# An antibody Fv against beta-L-arabinobiosidase

## The starting design and how it sat

We begin with an antibody Fv modelled against part of beta-L-arabinobiosidase (hypBA2) from Bifidobacterium longum subsp. longum. Everything said here about structure and binding was computed, and none of it was measured in a laboratory.

The starting design: VH: QVQLVQSGAEVKKPGASVKVSCKAFGYTFTGHALHWVRQAPGQGLEWVGWIYPNSGNTNYAQKFQGRVTMTRDTSISTAYMELSRLRSDDTAVYYCARVYWGYDAFDIWGQGTMVTVSS VL: DIQMTQSPSSVSASVGDRVTIACRASESISSYLNWYQQRPGKAPQLLIYAASRLQSGVPSRFSGSGSGTDFTLTINSLQPEDFATYYCQQSWTYPYTFGGGTKLEIK

The target: TNVDSASKSTTNVAKDADVTGTTYAEKDTNYPAKNAVDGKTVMESFWGTKGSENKTDTLNIKFKDGKQKIDDIRLYFYQSSSSQTISGYAEPANYKLEYQKDDGTWAPIADQVRTPNYAGANYNRIQFTPVETTTIRVTFTPQAGMAVGVKEIEAYNT

Modelled complex:
């Protein structure tokens, strides 16, 4: 029992990750992809897809310290309010989680338990059968007429 | 046993509306999206849209936007699909199907409801 | 919209044969490809999800492979109950779309 607990970590392995390969990362100078991995969940630090002509956009997260074992992802969405200046953002209609296998191909993360099940306006926790990987990616389908803002993505081994 | 049970066959005239029901058994109704898929006689499968019973949120294929309405009654674990201004090419078996988050595969299907539109 | 092309549209085979059905997407769908079996007069049933994962209760003679745009369903040692129509379906982006189907008939 204690041996299993000793393998757990409170370290967010996605912090300061390489976001190269993110679609629409470098075209929005105000809301770049690095904001999703900077360790800040406050509203002004998010990756934003406003202006994207893509049907979906993918956030690519290559872990700074190489291959990691993870079983817990946390997603924090930005949602525009009527009283704020940053408009046009809402949680996605859905999101798809994948990890990169050793051969470079992608696989869906299996056995997900999502809290909440539907994409929540802010905080989302996704627990799953552990994977060992260097890289995860998340593909977002926006709600009609809206853009997706990701304040932070975190990854843990809990 | 996990099951989706649909209402019976309908015969309608062009211009009318139809409302098909889909009652869920054996799982938490509000925990899974329900999708609607139709199949014209002798043809393949066509996605109509989905409803998430917890929130009532919907997403419809563009082809059906303005003619389809999906609703639910969580107190009786039942989803509904209403299709209006029916025409002969709406003749099809209409299925409800449960989706599991993350993969969006249709893991449980209702038995289907035949809707025939003829003059 | 992502178009799904299945081939062949029909295949005639004998009990014990190995059958392979192909499905091609018009653009990458990663591994978000599901396979269904539909017996005459019945609703479809899920066989394979996420390209290669076998649904609970489905016999091990069924397998799936592929990623990106090209996918395959394989039935090893065909059984009498396998004569049905098979559909692939992408679940990558809305609208979700299905292949045109492959009808498997007894020779």
């Amino acid at each position: 029992t204690n041996v299993d607990s000793a393998s757990k970590s409170t370290t967010n392995v996605a912090k300061d990750a390489d976001v190269t390969g993110t679609t629409y990362a470098e075209k929005d100078t105000n809301y770049p992809a690095k904001n999703a991995v900077d360790g800040k969940t406050v509203m002004e630090s998010f990756w934003g897809t406003k202006g994207s002509e893509n049907k979906t956009d993918t956030l690519n997260i290559k872990f700074k310290d190489g291959k990691q074992k993870i079983d817990d992802i946390r997603l924090y969405f930005y949602q525009s309010s009527s009283s704020q200046t940053i408009s046009g953002y809402a949680e996605p209609a859905n999101y798809k989680l994948e990890y990169q296998k050793d051969d470079g191909t992608w696989a869906p993360i299996a056995d997900q338990v999502r809290t909440p099940n539907y994409a929540g306006a802010n905080y989302n926790r996704i627990q799953f059968t552990p994977v060992e990987t260097t890289t995860i990616r998340v593909t977002f389908t926006p709600q009609a007429g809206m853009a997706v803002g990701v304040k932070e993505i975190e990854a843990y081994n809990t | 046993q996990v099951q989706l049970v649909q209402s019976g066959a309908e015969v309608k005239k062009p211009g009318a509306s139809v409302k098909v029901s889909c009652k869920a058994f054996g799982y938490t109704f509000t925990g899974h999206a329900l999708h609607w898929v139709r199949q014209a006689p002798g043809q393949g499968l066509e996605w109509v849209g989905w409803i998430y019973p917890n929130s009532g949120n919907t997403n419809y294929a563009q082809k059906f936007q303005g003619r389809v309405t999906m609703t639910r009654d969580t107190s009786i674990s039942t989803a509904y699909m209403e299709l209006s201004r029916l025409r002969s090419d709406d003749t099809a078996v209409y299925y409800c199907a449960r989706v599991y988050w993350g993969y969006d595969a249709f893991d449980i299907w209702g038995q289907g409801t035949m809707v025939t539109v003829s003059s | 919209d992502i178009q799904m092309t299945q081939s062949p549209s029909s295949v005639s085979a004998s009990v014990g044969d190995r059958v392979t059905i192909a499905c091609r997407a018009s653009e990458s769908i990663s591994s978000y490809l599901n396979w269904y079996q539909q017996r005459p007069g019945k609703a479809p049933q899920l066989l394979i999800y996420a390209a290669s994962r076998l649904q609970s209760g489905v016999p091990s003679r069924f397998s799936g492979s592929g990623s990106g745009t090209d996918f395959t369903l394989t039935i090893n040692s065909l059984q009498p109950e396998d004569f049905a129509t098979y559909y692939c379906q992408q679940s990558w982006t809305y609208p979700y779309t299905f292949g045109g189907g492959t009808k498997l008939e007894i020779k």

Numbering runs sequentially along each chain and follows no antibody convention. The heavy chain gathered around a target loop, with Trp50, Tyr52 and Trp101 against target Tyr118, and Trp101 also meeting target Asn117. Heavy-chain Tyr103 hydrogen-bonded to the backbone of target Ile109 and Asp111.

The light chain covered a strand, where its Tyr32 and Trp92 lay against target Lys96 and Glu98, and its Ser30 hydrogen-bonded to that glutamate. Each step started from the best design so far, which I'll call the baseline.

## CDR-H2 and the light chain near target Glu98

The first step combined heavy-chain Trp50Met with light-chain Ser30Trp. The predicted hold on the target was far looser. Heavy-chain Met50 made no lasting contact where the tryptophan had met target Tyr118, and heavy-chain Trp101 lost its packing on that loop too. Light-chain Trp30 reached target Trp106 and Arg137, but gave up the serine's bond to Glu98.

New contacts from heavy-chain Tyr52 and Asn54 evidently did not compensate. The damage could have come from losing a broad ring, a small polar partner, or both.

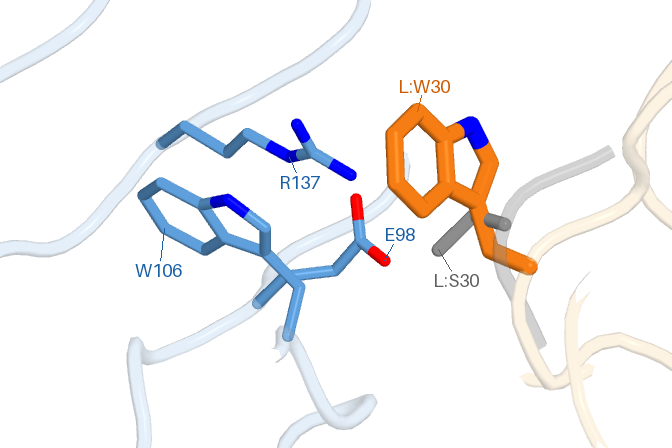
Light-chain Ser30Trp beside target Glu98, Trp106 and Arg137, with the old side chain in gray, the new one in orange and the target's residues in blue. These views use one predicted model apiece and draw its polar contacts as dashes; the description keeps to bonds found in a majority of the models.

Step two paired heavy-chain Tyr52Asn with light-chain Ala50Tyr, and these mutations severely compromised predicted affinity. The small heavy-chain Asn52 only grazed target Tyr118, although neighbouring heavy-chain Asn54 picked up contact with it. Light-chain Tyr50, replacing an alanine that hardly reached target Pro108, lay against Ala107 and Pro108 and bonded to Glu98. Meanwhile, light-chain Tyr32 lost its bond to the backbone of target Leu97. The added ring may have disturbed the light chain's seating, but the two mutations were not separated here.

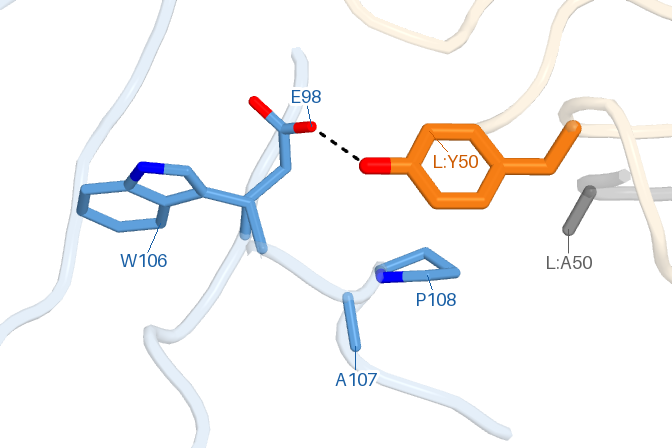
Light-chain Ala50Tyr with target Glu98, Trp106, Ala107 and Pro108.

With heavy-chain Tyr52Asn/Asn59Ile in place at step three, modelled binding was stronger than for the baseline. This time Asn52 kept the packing against target Tyr118, while Ile59 brushed target Ala93 and Pro142 from a previously unengaged position. Elsewhere in the heavy chain, the Thr30 backbone bonded to target Tyr118, Asn54 leaned against that ring, and Asn57 bonded to target Gln143.

That suggests the surrounding loops had settled more favorably, though neither mutation can take sole credit. It also shows that Tyr52Asn was not harmful in every setting. This pair became the baseline.

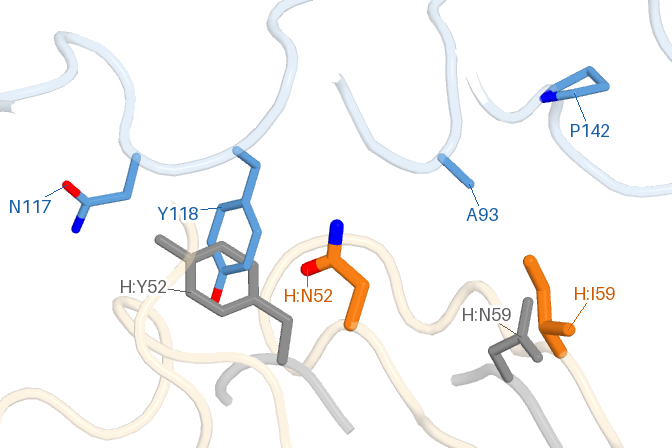
Heavy-chain Tyr52Asn/Asn59Ile with target Ala93, Asn117, Tyr118 and Pro142.

## CDR-H3 and the target's Asn117 loop

At step four, the heavy-chain Asn54Trp/Trp101Thr variant was essentially unchanged in predicted binding. Trp54 stayed against target Tyr118 and added a hydrogen bond through its own backbone. In this baseline Trp101 only skimmed target Arg114 and Asn117, whereas threonine nestled against both and bonded to Asn117. Heavy-chain Tyr103 gained a bond to the backbone of target Gln112, but heavy-chain Asp104 lost its salt bridge to target Lys96. Gains and losses may have cancelled, and neither mutation was kept.

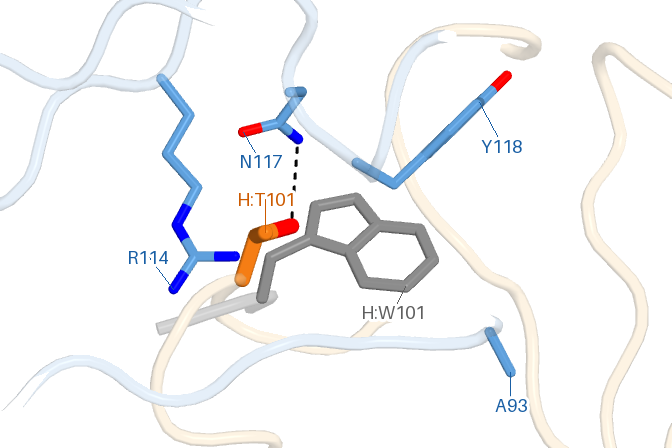
Heavy-chain Trp101Thr with target Ala93, Arg114, Asn117 and Tyr118.

Step five was heavy-chain Ala33Ser/Ile59Asn/Trp101Tyr, and the computed hold was neither tighter nor looser. Tyr101 rested against target Asn117 and Tyr118, a closer fit than the tryptophan's. Ser33 lost the alanine's faint touch on target Tyr118, and Asn59 lost the isoleucine's on target Ala93 and Pro142. These may all have been small effects, and the baseline stood.

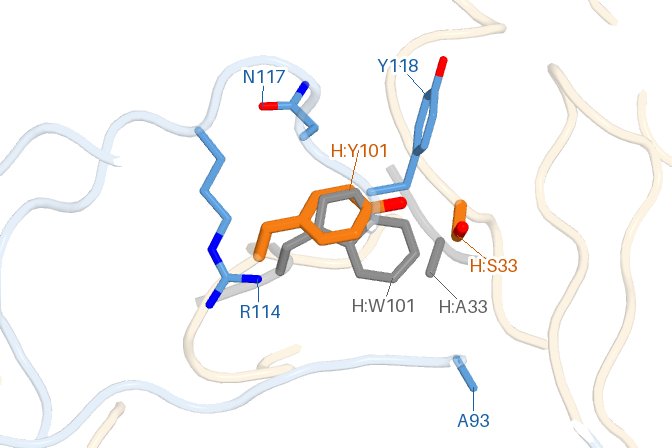
Heavy-chain Ala33Ser/Trp101Tyr with target Ala93, Arg114, Asn117 and Tyr118.

In step six, the heavy-chain Ile59Asn/Val99Ile/Trp101Tyr mutations left predicted affinity about where it was. Positions 59 and 101 behaved as in the previous step, and position 99 had no stable target contact as either valine or isoleucine. Again, closer packing by the tyrosine came without a net benefit, so nothing was carried forward.

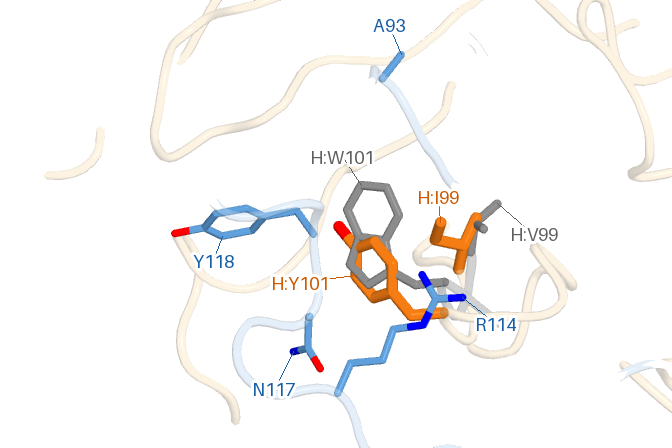
Heavy-chain Val99Ile/Trp101Tyr with target Ala93, Arg114, Asn117 and Tyr118.

With heavy-chain Gly31Ser/Trp101His/Gly102Ala at step seven, binding was predicted to be stronger than for the baseline. Ser31 preserved the glycine's backbone bond to target Asn117, and His101 fitted against target Asn117 and Tyr118. Ala102 rested on target Gln112, which the glycine had scarcely reached, and heavy-chain Tyr103 bonded to that residue's backbone.

Tyrosine at 101 had made similar contacts without a gain, so the alanine is a tempting explanation: its methyl group adds surface and restricts backbone flexibility. But the three mutations arrived together, and they entered the baseline together.

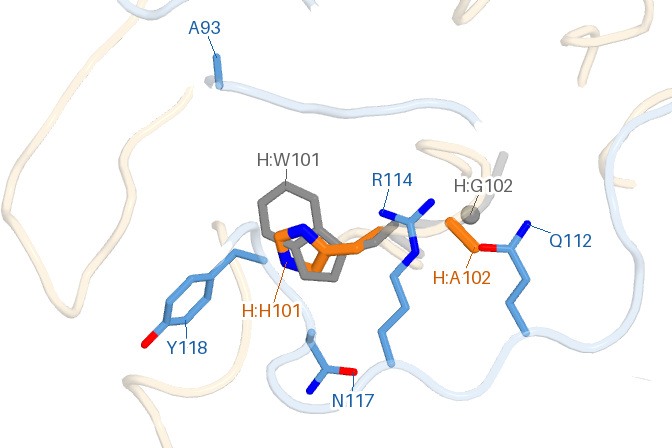
Heavy-chain Trp101His/Gly102Ala with target Ala93, Gln112, Arg114, Asn117 and Tyr118.

## Around target Tyr118 and Ala110

The step-eight variant, heavy-chain Asn52His/Val99Ile with light-chain Arg53Trp, was about level with the baseline in modelled binding. Heavy-chain His52 lay against target Tyr118, which the asparagine by now only grazed, while Ile99 stayed unengaged. Light-chain Trp53 covered target Pro108 and Ala110, where arginine had just brushed Ala110.

Light-chain Asp1 also gained a salt bridge to target Lys55, and light-chain Tyr32 lost its bond to target Leu97. That loss was tolerated here, so it probably did not explain step two by itself. The baseline stayed.

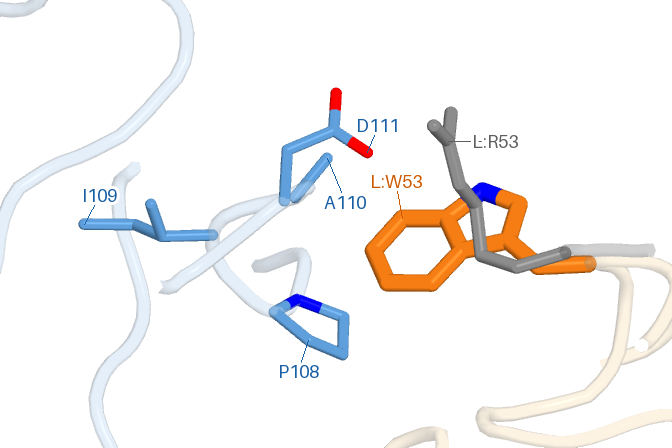
Light-chain Arg53Trp with target Pro108, Ile109, Ala110 and Asp111.

Step nine was a single mutation, heavy-chain Ala33Phe, and the expected hold was much the same. The new ring reached target Tyr118, which alanine had not held, and heavy-chain Ile59 settled against target Gln143. The contacts don't explain why this extra packing bought nothing. Alanine was retained.

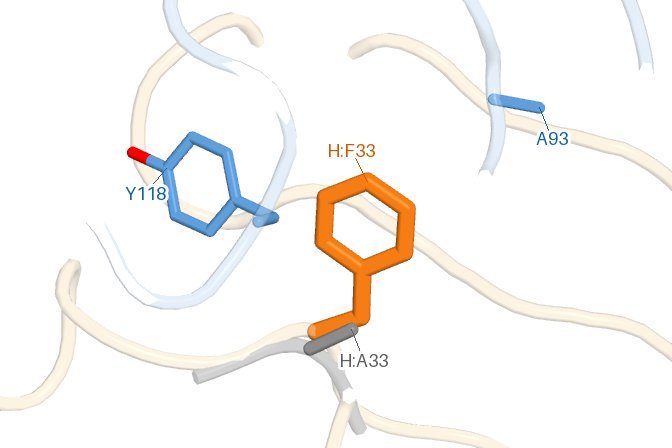
Heavy-chain Ala33Phe with target Ala93 and Tyr118.

In step ten, heavy-chain His32Tyr/Asn52His and light-chain Arg53Trp spared predicted affinity without raising it. Heavy-chain Tyr32 kept the histidine's contact with target Asn117 and added a hydrogen bond, while His52 again met target Tyr118. Light-chain Trp53 spread over target Pro108, Ile109 and Ala110.

However, heavy-chain His101 traded target Tyr118 for Gln112 and Arg114, and heavy-chain Ser31 and Tyr103 lost their respective bonds to target Asn117 and Gln112. This looked like a reshuffling of comparable contacts, and it was not adopted.

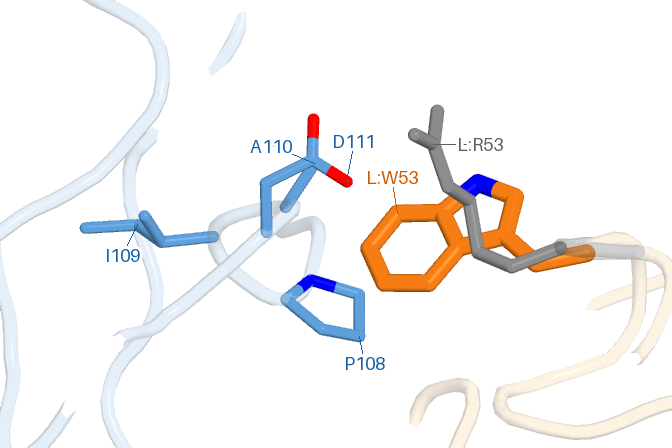
Light-chain Arg53Trp beside the target stretch from Pro108 to Asp111.

With heavy-chain Ile59Asn and light-chain Arg53Trp at step eleven, computed binding was about the same as for the baseline. The tryptophan again covered target Pro108 and Ala110, with the same light-chain gain and loss as in step eight. The asparagine, like the isoleucine, made only glancing contacts around target Ala93 and Pro142.

Heavy-chain position 59 had now been reverted repeatedly without a net penalty, always alongside other mutations, so the isoleucine was probably not essential. It stayed, along with the rest of the baseline.

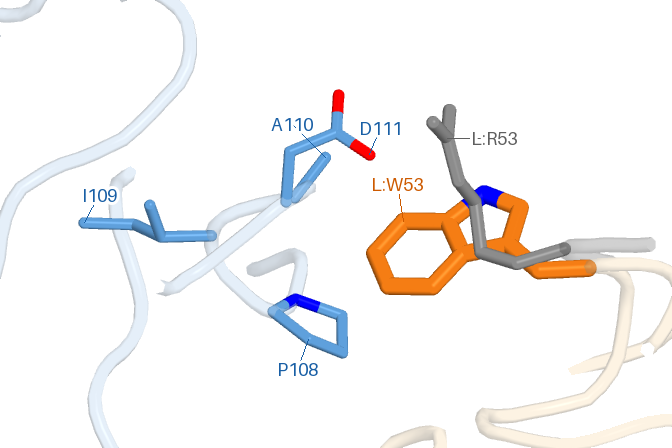
Light-chain Arg53Trp near target Pro108, Ile109, Ala110 and Asp111.

At step twelve, the heavy-chain Asn52Leu variant was slightly improved in predicted binding. Leucine turned a marginal contact with target Tyr118 into proper packing, with no other contact changes. Tyrosine and histidine had reached that ring too, so contact alone seems insufficient. A compact, nonpolar side chain may suit it a little better, though those rings were never compared in isolation. Leucine joined the baseline.

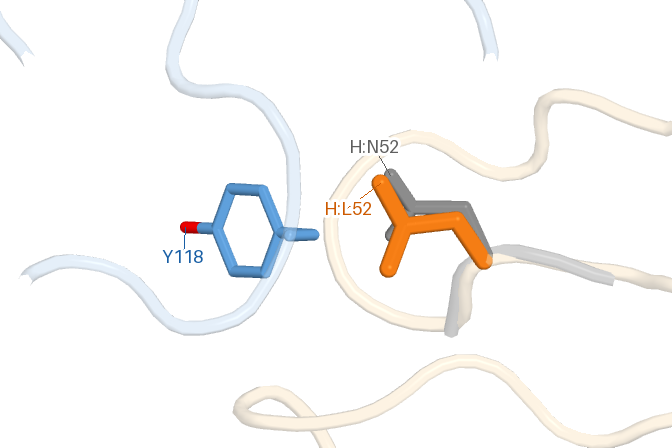
Heavy-chain Asn52Leu with target Tyr118.

## CDR-H3 and CDR-L3

Step thirteen brought heavy-chain Trp50Leu/Tyr103His together with light-chain Ser91Asp. The modelled hold was far looser. Heavy-chain Leu50 lost the tryptophan's contact, by then with target Ala93. The shorter His103 merely skimmed target Pro108 and Ile109, giving up the tyrosine's bonds to the backbone of Ile109, Asp111 and Gln112. Heavy-chain His101 also came away from target Asn117 and Tyr118, although other heavy-chain residues gained contacts there.

Light-chain Asp91 kept the backbone bond to target Lys96. The lost aromatic contacts are thus plausible causes, but the added charge cannot be ruled out. The variant was dropped.

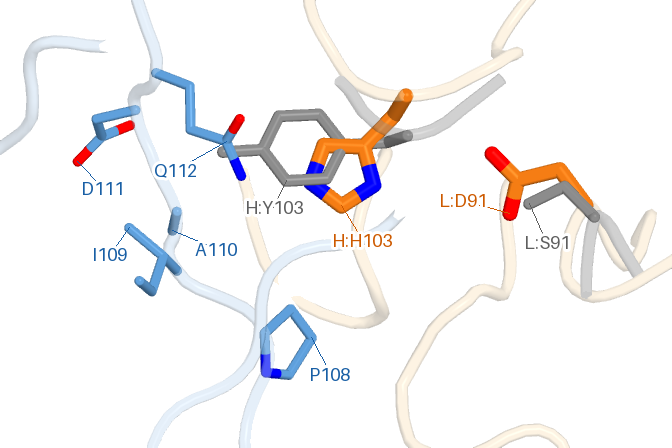
Heavy-chain Tyr103His and light-chain Ser91Asp with target Pro108 through Gln112.

In step fourteen, heavy-chain Tyr100Phe and light-chain Arg53Asn/Tyr96Arg sharply reduced predicted affinity. The complex could not be placed reliably, so we have only the old contacts to reason from. Light-chain Arg53 had formed a salt bridge with target Asp111 in this baseline. Heavy-chain Tyr100 had lightly touched target Gln112, and light-chain Tyr96 had brushed target Asn94 and Lys96. Removing the salt bridge or putting a positive charge near that lysine might have hurt. The baseline was kept.

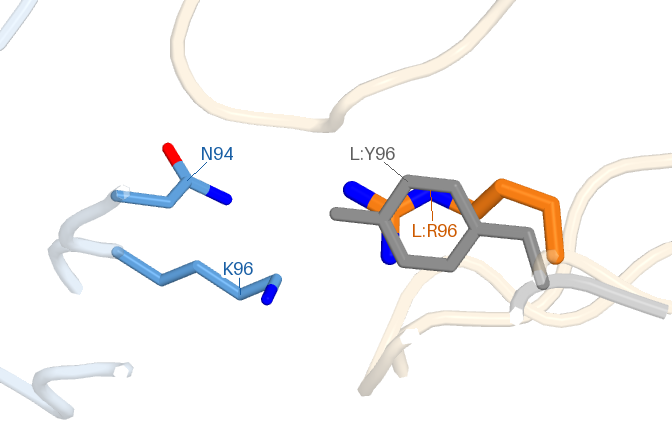
Light-chain Tyr96Arg with target Asn94 and Lys96.

## The whole interface

The best design was the one from step twelve, with a confidently modelled interface and far better predicted binding than the start. It carried heavy-chain Gly31Ser/Tyr52Leu/Asn59Ile/Trp101His/Gly102Ala and the original light chain.

Its sequence: VH: QVQLVQSGAEVKKPGASVKVSCKAFGYTFTSHALHWVRQAPGQGLEWVGWILPNSGNTIYAQKFQGRVTMTRDTSISTAYMELSRLRSDDTAVYYCARVYHAYDAFDIWGQGTMVTVSS VL: DIQMTQSPSSVSASVGDRVTIACRASESISSYLNWYQQRPGKAPQLLIYAASRLQSGVPSRFSGSGSGTDFTLTINSLQPEDFATYYCQQSWTYPYTFGGGTKLEIK

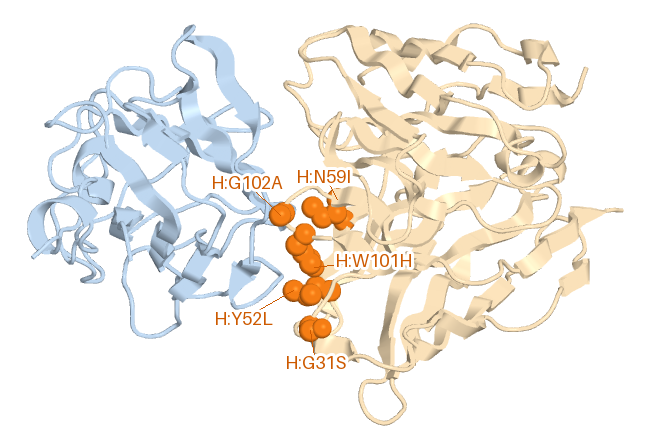
The whole final complex, with the target in pale blue, the binder in pale orange and the side chains that differ from the start as orange spheres.

So what does this target want? Around target Gln112, Asn117 and Tyr118, the predictions favored moderately sized or small heavy-chain residues: leucine at 52 by a slight margin, and His101 with Ala102, supported only as a set with Ser31. They also favored designs that kept heavy-chain Trp50 for packing and Tyr103 for hydrogen bonds to the target backbone.

Along the target's Lys96 to Glu98 strand, the favored designs kept the small, polar light-chain Ser30 and Ser91. Light-chain Tyr32, Trp92 and Tyr94 supplied aromatic packing on and around that strand, though they were never varied.

The predictions argued against combinations that put bulky rings at light-chain 30 or 50, shrank heavy-chain 50 or 103, or added charge at light-chain 91 or 96. Variants with new rings at heavy-chain 33 or 54, or at light-chain 53, were tolerated but gained nothing, so extra contact alone was a poor guide to predicted affinity.